Designing a minibinder for a bacterial phospholipid-binding protein

A tryptophan sits beside a histidine and a tyrosine in a pocket of our target, a bacterial phospholipid-binding protein of the PBP family. The starting binder, a helical chain of 64 residues, places its last residue there and rests its helices against nearby loops.

Target: MQVTTSAINHGYFADKYGKRGEQFSPNGMPTYSIPFEILNPPENTQSFAVVLEDKDAITASGFVWTHWLIANLQRTSVKENESQQATDYVQGANSWASVLGKFDLKEASAYGGMAPPNCEHRYELIVYALDCKLELATGFRFNDLHFAMQGHILAQASVMGKYDV

Starting binder: SLLSLFLSDEEQKELRQAAVAIRQEMRQAIEELAPYMSPEEREEAERAKRSVKEFLFSEILQGF

In silico complex, binder last:
Amino acid sequence: MQVTTSAINHGYFADKYGKRGEQFSPNGMPTYSIPFEILNPPENTQSFAVVLEDKDAITASGFVWTHWLIANLQRTSVKENESQQATDYVQGANSWASVLGKFDLKEASAYGGMAPPNCEHRYELIVYALDCKLELATGFRFNDLHFAMQGHILAQASVMGKYDV
Amino acid sequence: SLLSLFLSDEEQKELRQAAVAIRQEMRQAIEELAPYMSPEEREEAERAKRSVKEFLFSEILQGF
């Protein structure tokens, strides 16, 4: 299994998918979501989970910043800017809803774009192929996804890109 | 952020919402004027827009 995205060119995410883009939530979270494709999933795949995360955020925020949490995706193609309008998969609360971010749960239950505060950061898009659908509601947190996936992961793949400061 | 040292959570929220509104108003104004701009004027407008966006993110908006 592989994951690909047209959002990454020469190792960098395009400006429009992050803080240099044009689309923002009411409190300033970038909302123009990345596209991606899932290639050659296991034959018995029933759903996908997706995590976009910034491990480089640890040095600035003290923890891994989650940007997008998806459960129960049942297709292999996600178009750009789907996050604000999508109804066919469940979206969890990203780290804008953390104790540091302080956004309300509803606003953060979507894609939050790349916005590195200090230097370029590495963002990883991780896809999990699962043997079932998960019992998760809109606004689920990363820990809910992590524990719900245990024992159900058939395969995983990732792609990584940088976003400039 | 420096904002958390001087402003309440509600004041920071209001400032962030104002910053988002300023960005949207600036984008709309440039789009409405674009048919009447020279290529050089459009380039200047895009540079000014980028500078304002960078200032708003460094001073008001927060992200990772």
């Amino acid at each position: 299994m592989q994951v690909t995205t047209s959002a990454i060119n020469h190792g960098y995410f395009a400006d429009k998918y992050g803080k240099r883009g044009e689309q923002f939530s009411p409190n300033g979270m970038p909302t123009y979501s990345i596209p991606f494709e899932i290639l050659n999933p296991p034959e018995n795949t029933q759903s996908f989970a997706v995590v976009l995360e910034d491990k480089d955020a640890i040095t600035a925020s003290g923890f891994v910043w989650t940007h997008w949490l998806i459960a129960n995706l049942q297709r292999t193609s996600v178009k750009e800017n789907e996050s604000q309008q999508a109804t066919d998969y469940v979206q969890g609360a990203n780290s804008w809803a953390s104790v540091l971010g302080k956004f309300d749960l509803k606003e953060a239950s979507a894609y939050g774009g790349m916005a590195p505060p200090n230097c370029e950061h590495r963002y990883e898009l991780i896809v999990y192929a699962l043997d079932c659908k998960l019992e998760l509601a809109t606004g689920f947190r990363f820990n809910d996804l992590h524990f719900a996936m245990q024992g159900h992961i058939l395969a995983q793949a990732s792609v990584m890109g940088k976003y400039d400061v | 952020s420096l904002l958390s040292l001087f402003l309440s959570d509600e004041e920071q929220k209001e400032l962030r919402q104002a910053a988002v509104a300023i960005r949207q108003e600036m984008r709309q104004a440039i789009e409405e004027l674009a048919p009447y701009m020279s290529p050089e004027e459009r380039e200047e407008a895009e540079r000014a827009k980028r500078s304002v966006k960078e200032f708003l993110f460094s001073e008001i908006l927060q992200g990772f």

The binder's Phe64 lies against that tryptophan, Trp65, while its backbone hydrogen-bonds to the target's His67, Tyr123 and Ala115. Binder helices 2 and 3 meet a target loop carrying Glu22, Phe24 and Asn27.

Each mutant is made from the best design so far and compared with it, and the replaced residues are always the binder's. Every structure, gain, loss and tie here is computed rather than measured.

1. Problem: Lys49 in helix 3 forms a salt bridge with the target's Glu22, Phe57 lies against target residues including Phe24, and Phe64 occupies the pocket. What happens with serine in place of Lys49, proline in place of Phe57 and tryptophan in place of Phe64? Solution: The mutant scores far below the start and has no reliable pose. Proline may disrupt the helix and tryptophan may crowd the pocket, but their effects cannot be separated from the loss of the lysine.

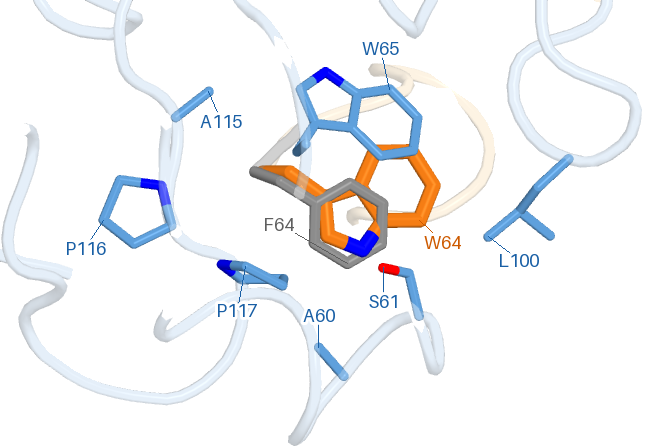
Tryptophan (orange) in place of Phe64 (gray), with target residues including Trp65, Leu100 and Pro117 in blue. The close-ups each come from a single predicted structure, whose polar contacts are dashed; some don't hold up in repeat predictions, and the text doesn't count them.

2. Problem: Val20 in helix 2 grazes the target loop from Phe24 to Gly28. How does aspartate in place of Val20 fare? Solution: It is expected to hurt, and the binder's placement becomes uncertain. A carboxylate so close to the loop may lose water without finding a compensating partner.

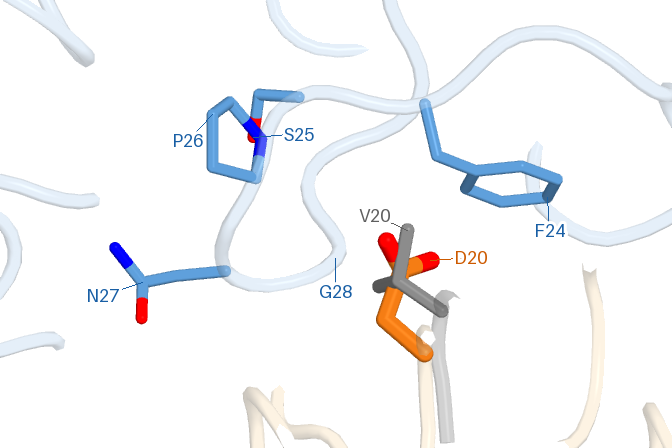
Aspartate in place of Val20, beside target residues Phe24 to Gly28.

3. Problem: Lys13 in helix 2 rests on the target's Asn27, Val20 skims the same loop, and Phe64 sits in the pocket. What about glutamine in place of Lys13, isoleucine in place of Val20 and tyrosine in place of Phe64? Solution: The modelled interface deteriorates, leaving no dependable contacts to inspect. Lost charge or added bulk could be responsible.

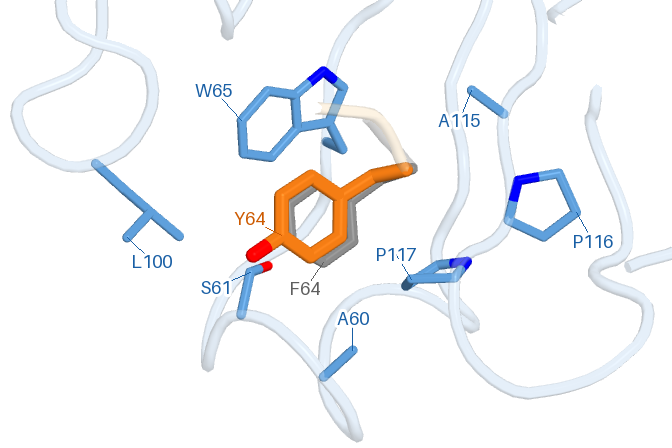
Tyrosine in place of Phe64, among target residues including Ser61, Trp65 and Pro117.

4. Problem: Arg16 in helix 2 touches the target's Asn27, while Lys53 in helix 3 pairs with its Glu22 and hydrogen-bonds to its backbone at Arg20 and Gly21. What follows from methionine in place of Arg16, glutamate in place of Lys53 and, in the pocket, tryptophan in place of Phe64? Solution: This set is expected to hurt badly, and no convincing pose emerges. Repulsion between the new glutamate and Glu22 is plausible, though the other mutations may contribute.

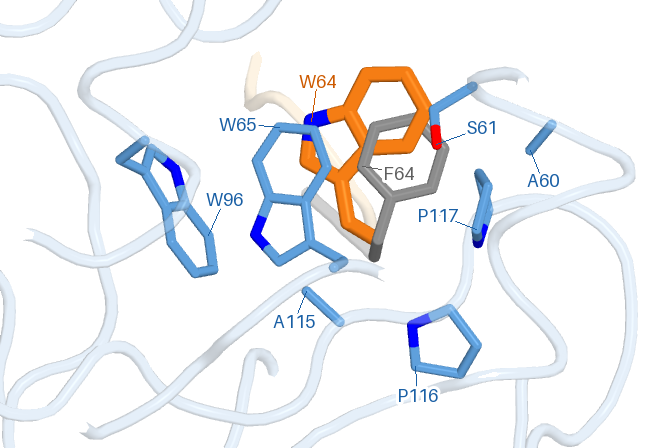
Tryptophan in place of Phe64, near the target's Trp65, Trp96 and Pro117.

5. Problem: Lys13 lies against the target's Asn27. What does leucine in place of Lys13 do on its own? Solution: The mutant scores below the start and cannot be positioned reliably. This spot may prefer a flexible, positive side chain to a purely hydrophobic one.

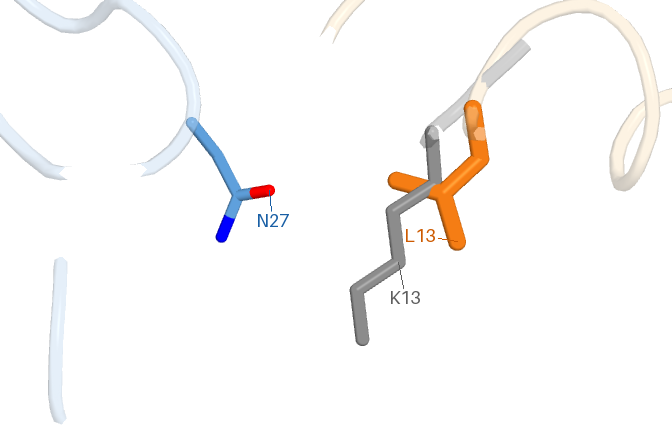
Leucine in place of Lys13, with the target's Asn27.

6. Problem: Lys49 pairs its charge with the target's Glu22. How does tyrosine in place of Lys49 compare? Solution: The modelled interface improves, making this the best design so far. Tyrosine both hydrogen-bonds to Glu22 and lies against it, and the binder's Arg23 and Arg27 now form salt bridges with that glutamate. The ring probably adds contact surface while the arginines take over the charge pairing.

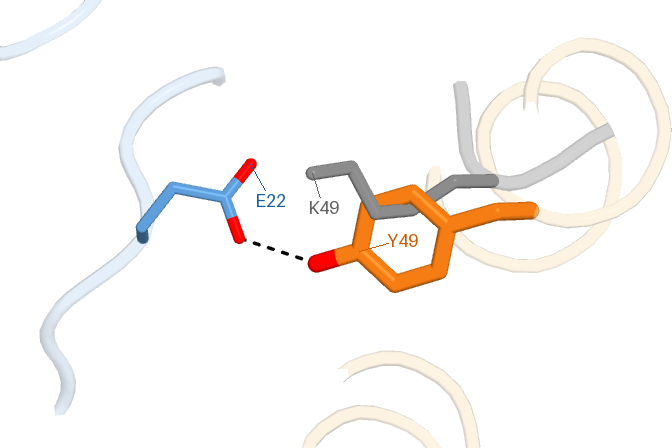
Tyrosine in place of Lys49, with the target's Glu22.

7. Problem: Gln28 in helix 2 and Arg47 and Ser58 in helix 3 make no lasting contact with the target. What comes of glutamate in place of Gln28, lysine in place of Arg47 and arginine in place of Ser58? Solution: The mutant scores above the best design so far, and all three mutations are carried forward. The new side chains do not engage the target steadily either, so contacts do not explain the gain.

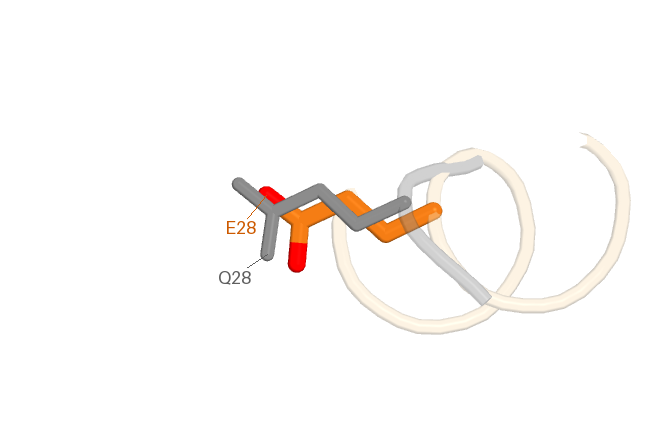
Glutamate in place of Gln28, with no target residue close enough to draw.

8. Problem: Arg16 now leans on the target's Asn27 and Phe103, while the binder's Arg27 and Tyr49 hold the target's Glu22. What is the effect of alanine in place of Arg16, lysine in place of Arg27 and phenylalanine in place of Tyr49? Solution: The modelled interface deteriorates sharply. Lysine keeps the salt bridge, but alanine hardly reaches Asn27, and phenylalanine, lacking a hydroxyl, lets go of Glu22. The binder's Arg23 also trades its salt bridge for hydrogen bonds to the target backbone. Several losses probably add up.

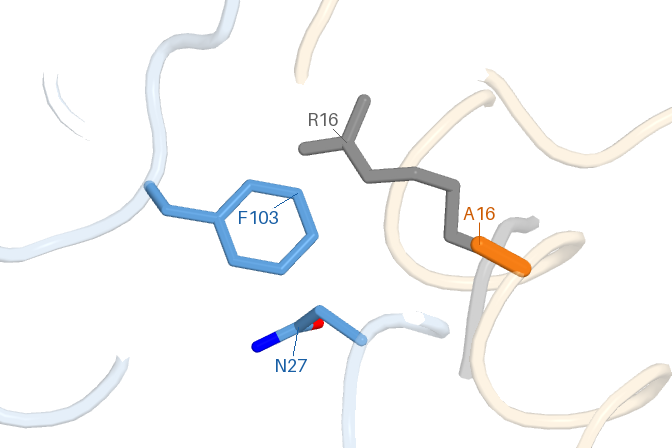
Alanine in place of Arg16, with the target's Asn27 and Phe103.

9. Problem: Glu31 in helix 2 has no regular partner on the target. Does lysine in place of Glu31 matter? Solution: The charge reversal is expected to hurt. Lysine finds no partner either, and the binder's Arg23 gains a hydrogen bond to the target backbone at Glu22, so the contacts leave the decline unexplained.

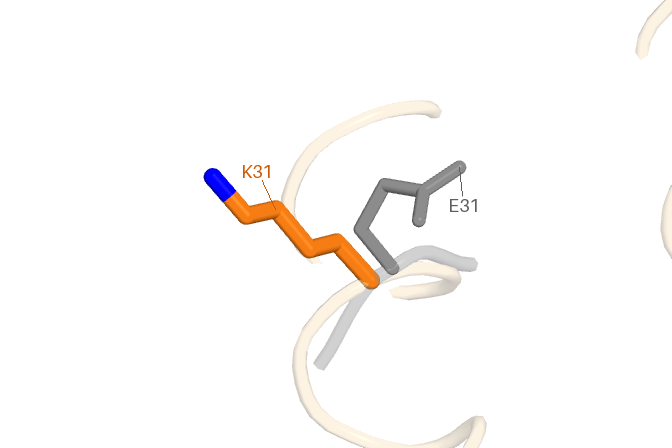
Lysine in place of Glu31, with no target residue near enough to show.

10. Problem: In the best design so far, Lys13 forms a salt bridge with the target's Asp104. What happens with tyrosine in place of Lys13? Solution: The mutant scores below that design. Tyrosine settles against the target's Asn27, but the salt bridge disappears, as does the hydrogen bond from the binder's Gln17 to Asn27. Together with the leucine result, this suggests that positive charge is useful here.

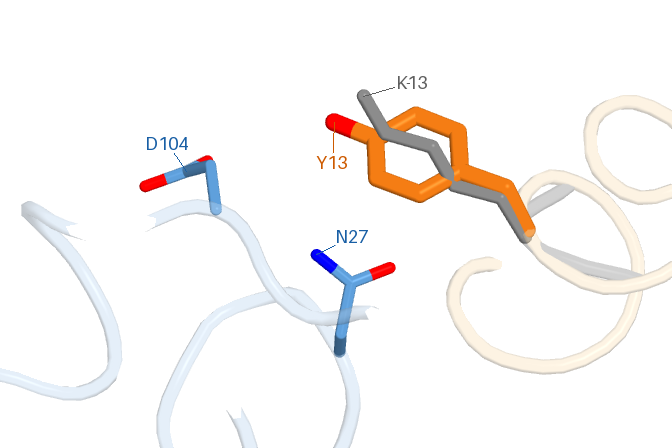
Tyrosine in place of Lys13, with the target's Asn27 and Asp104.

11. Problem: Val20 only brushes the target between Ser25 and Gly28. How does serine in place of Val20 fare? Solution: The mutant scores about level, and valine stays. Serine hydrogen-bonds to the target backbone at Asn27 and Gly28, but the binder's Arg23 and Tyr49 lose their hold on the target's Glu22. Gains and losses may cancel.

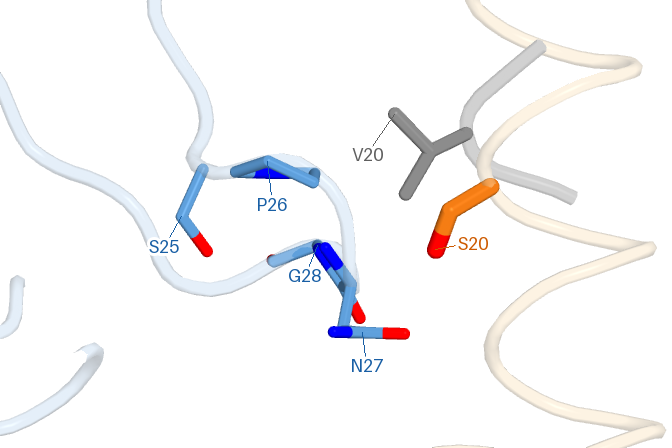
Serine in place of Val20, beside target residues Ser25 to Gly28.

12. Problem: Val20 still makes only glancing contact with that loop. What about isoleucine in place of Val20, this time alone? Solution: The modelled interface deteriorates, even though isoleucine reaches the target's Phe24 and Gly28. The extra bulk may keep the helix from sitting comfortably, a reminder that more contact need not mean a better fit.

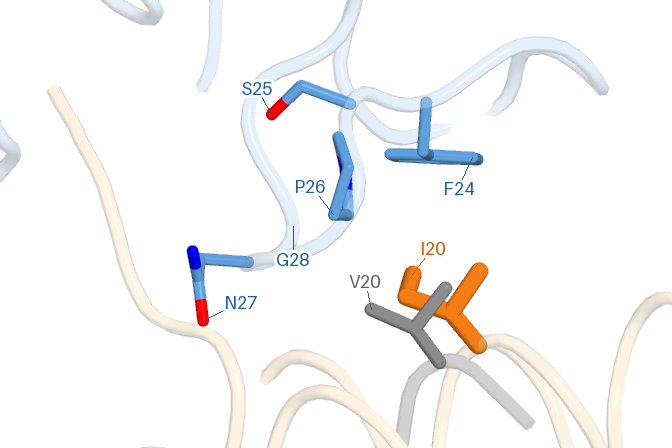
Isoleucine in place of Val20, beside target residues Phe24 to Gly28.

13. Problem: Along helix 2, Arg16 and Gln17 meet the target's Asn27, and Arg23 engages its Glu22 and Phe24. What follows from histidine in place of Arg16, phenylalanine in place of Gln17 and asparagine in place of Arg23? Solution: The mutant scores far below the best design so far, with no trustworthy pose. Removing long, polar side chains may loosen the helix from the loop, but no single mutation can be blamed.

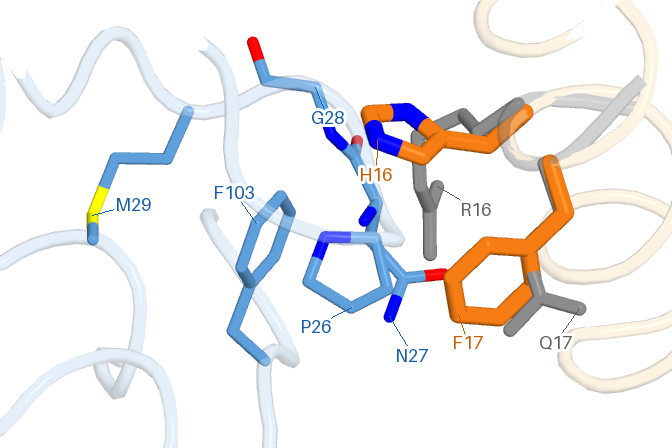
Histidine in place of Arg16 and phenylalanine in place of Gln17, overlaid on the earlier pose near the target's Asn27 and Phe103.

14. Problem: Arg16 touches the target's Asn27 and Phe103, Val20 skirts the loop, and Arg27 pairs with the target's Glu22. How do glutamate in place of Arg16, methionine in place of Val20 and methionine in place of Arg27 perform? Solution: Together they are expected to hurt greatly, and the binding geometry is unresolved. A less positive helix may suit the target's Glu22 and Asp104 poorly, and methionine may crowd position 20.

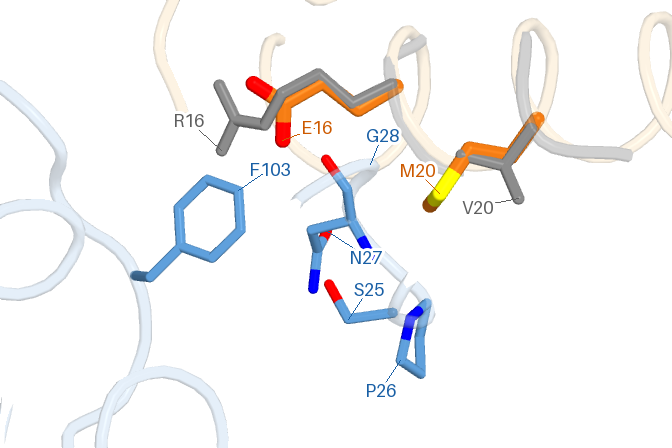
Methionine in place of Val20 and glutamate in place of Arg16, overlaid on the earlier pose near the target's Ser25 to Gly28 and Phe103.

15. Problem: Arg23 pairs with the target's Glu22 and rests on its Phe24, whereas Glu25 in helix 2 and Glu44 in helix 3 have no lasting target contact. What comes of isoleucine in place of Arg23, glycine in place of Glu25 and alanine in place of Glu44? Solution: The modelled interface improves greatly, and all three are kept. Isoleucine sits against Phe24, which the binder's Lys53 now touches too. A compact hydrophobic side chain may suit that ring, though removing the glutamates could also contribute.

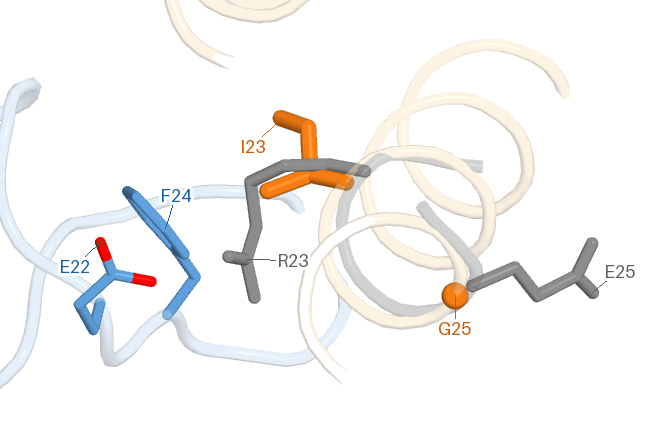
Isoleucine in place of Arg23 and glycine in place of Glu25, with the target's Glu22 and Phe24.

16. Problem: Gln17 now just grazes the target's Pro26 and Asn27, Tyr49 holds its Glu22, and Lys53 engages its Glu22, Phe24 and loop backbone. What about asparagine in place of Gln17, phenylalanine in place of Tyr49 and glycine in place of Lys53? Solution: This mutant scores far below the best design so far and lacks a credible pose. Losing the hydroxyl and amine that hold Glu22 is a likely cause, and glycine may also weaken helix 3.

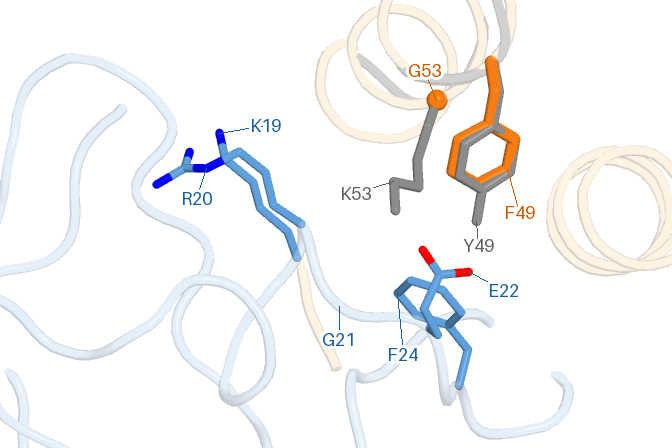
Glycine in place of Lys53 and phenylalanine in place of Tyr49, overlaid on the earlier pose near the target's Lys19 to Glu22 and Phe24.

17. Problem: Phe64 nestles among the target's Ala57, Ala60, Ser61, Trp65, Leu100 and Pro117. What does alanine in place of Phe64 do? Solution: The modelled interface holds roughly steady, and phenylalanine is retained. Alanine still touches Trp65 and keeps the backbone hydrogen bonds to the target's His67, Tyr123 and Ala115. Those bonds may matter more than the ring.

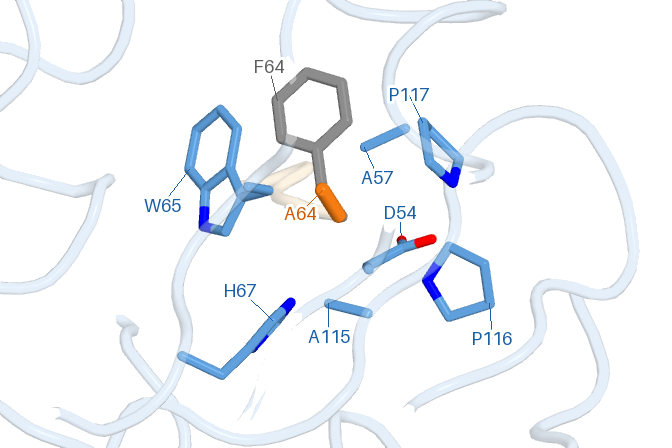
Alanine in place of Phe64, among target residues including Trp65, His67 and Ala115.

18. Problem: Arg27 in helix 2 forms a salt bridge with the target's Glu22. How does alanine in place of Arg27 compare? Solution: It is expected to hurt. Alanine scarcely reaches the glutamate, and with no other mutation present, the lost charge pair is the likeliest reason.

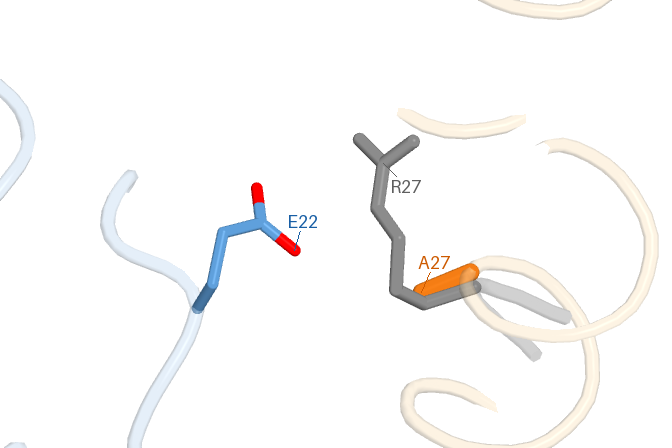
Alanine in place of Arg27, with the target's Glu22.

The best design overall is mutant 15, which includes the mutations of mutants 6 and 7. It scores far above the start, and its interface is predicted with confidence.

Final binder: SLLSLFLSDEEQKELRQAAVAIIQGMREAIEELAPYMSPEEREAAEKAYRSVKEFLFREILQGF

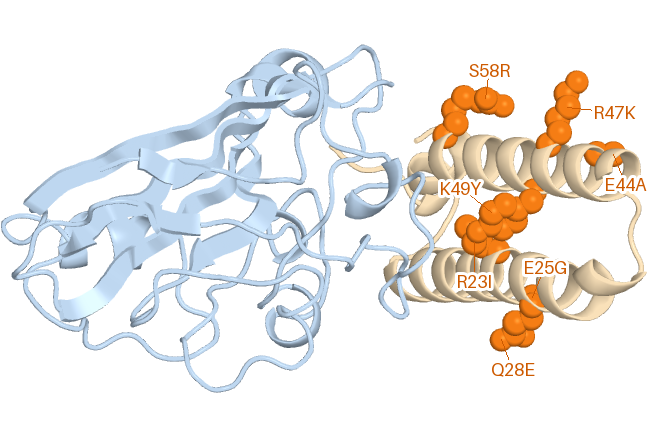
The final complex, with the target in pale blue, the binder in pale orange and side chains that differ from the start as orange spheres.

The predictions favor a binder that surrounds the target's Glu22, using arginine at binder position 27, tyrosine at 49 and lysine at 53, which also reaches the loop backbone. The target's Phe24 is met by hydrophobic side chains, isoleucine at 23 and phenylalanine at 57, although positions 23, 53 and 57 are only ever changed alongside others. On another target loop, Lys102, Asp104 and Phe103 are met by the binder's Asp9, Lys13 and Arg16, respectively. In the pocket, the backbone of residue 64 appears to be the anchor, with phenylalanine and alanine serving about equally.

The predictions also favor a small, uncharged side chain at position 20, such as valine or serine. Avoid extra bulk or negative charge there, and avoid removing the positive charge at 13 or 27. On the weaker evidence of combined mutations, be wary of larger rings at 64, proline at 57, and the loss of Arg16, Lys53 or the hydroxyl of Tyr49.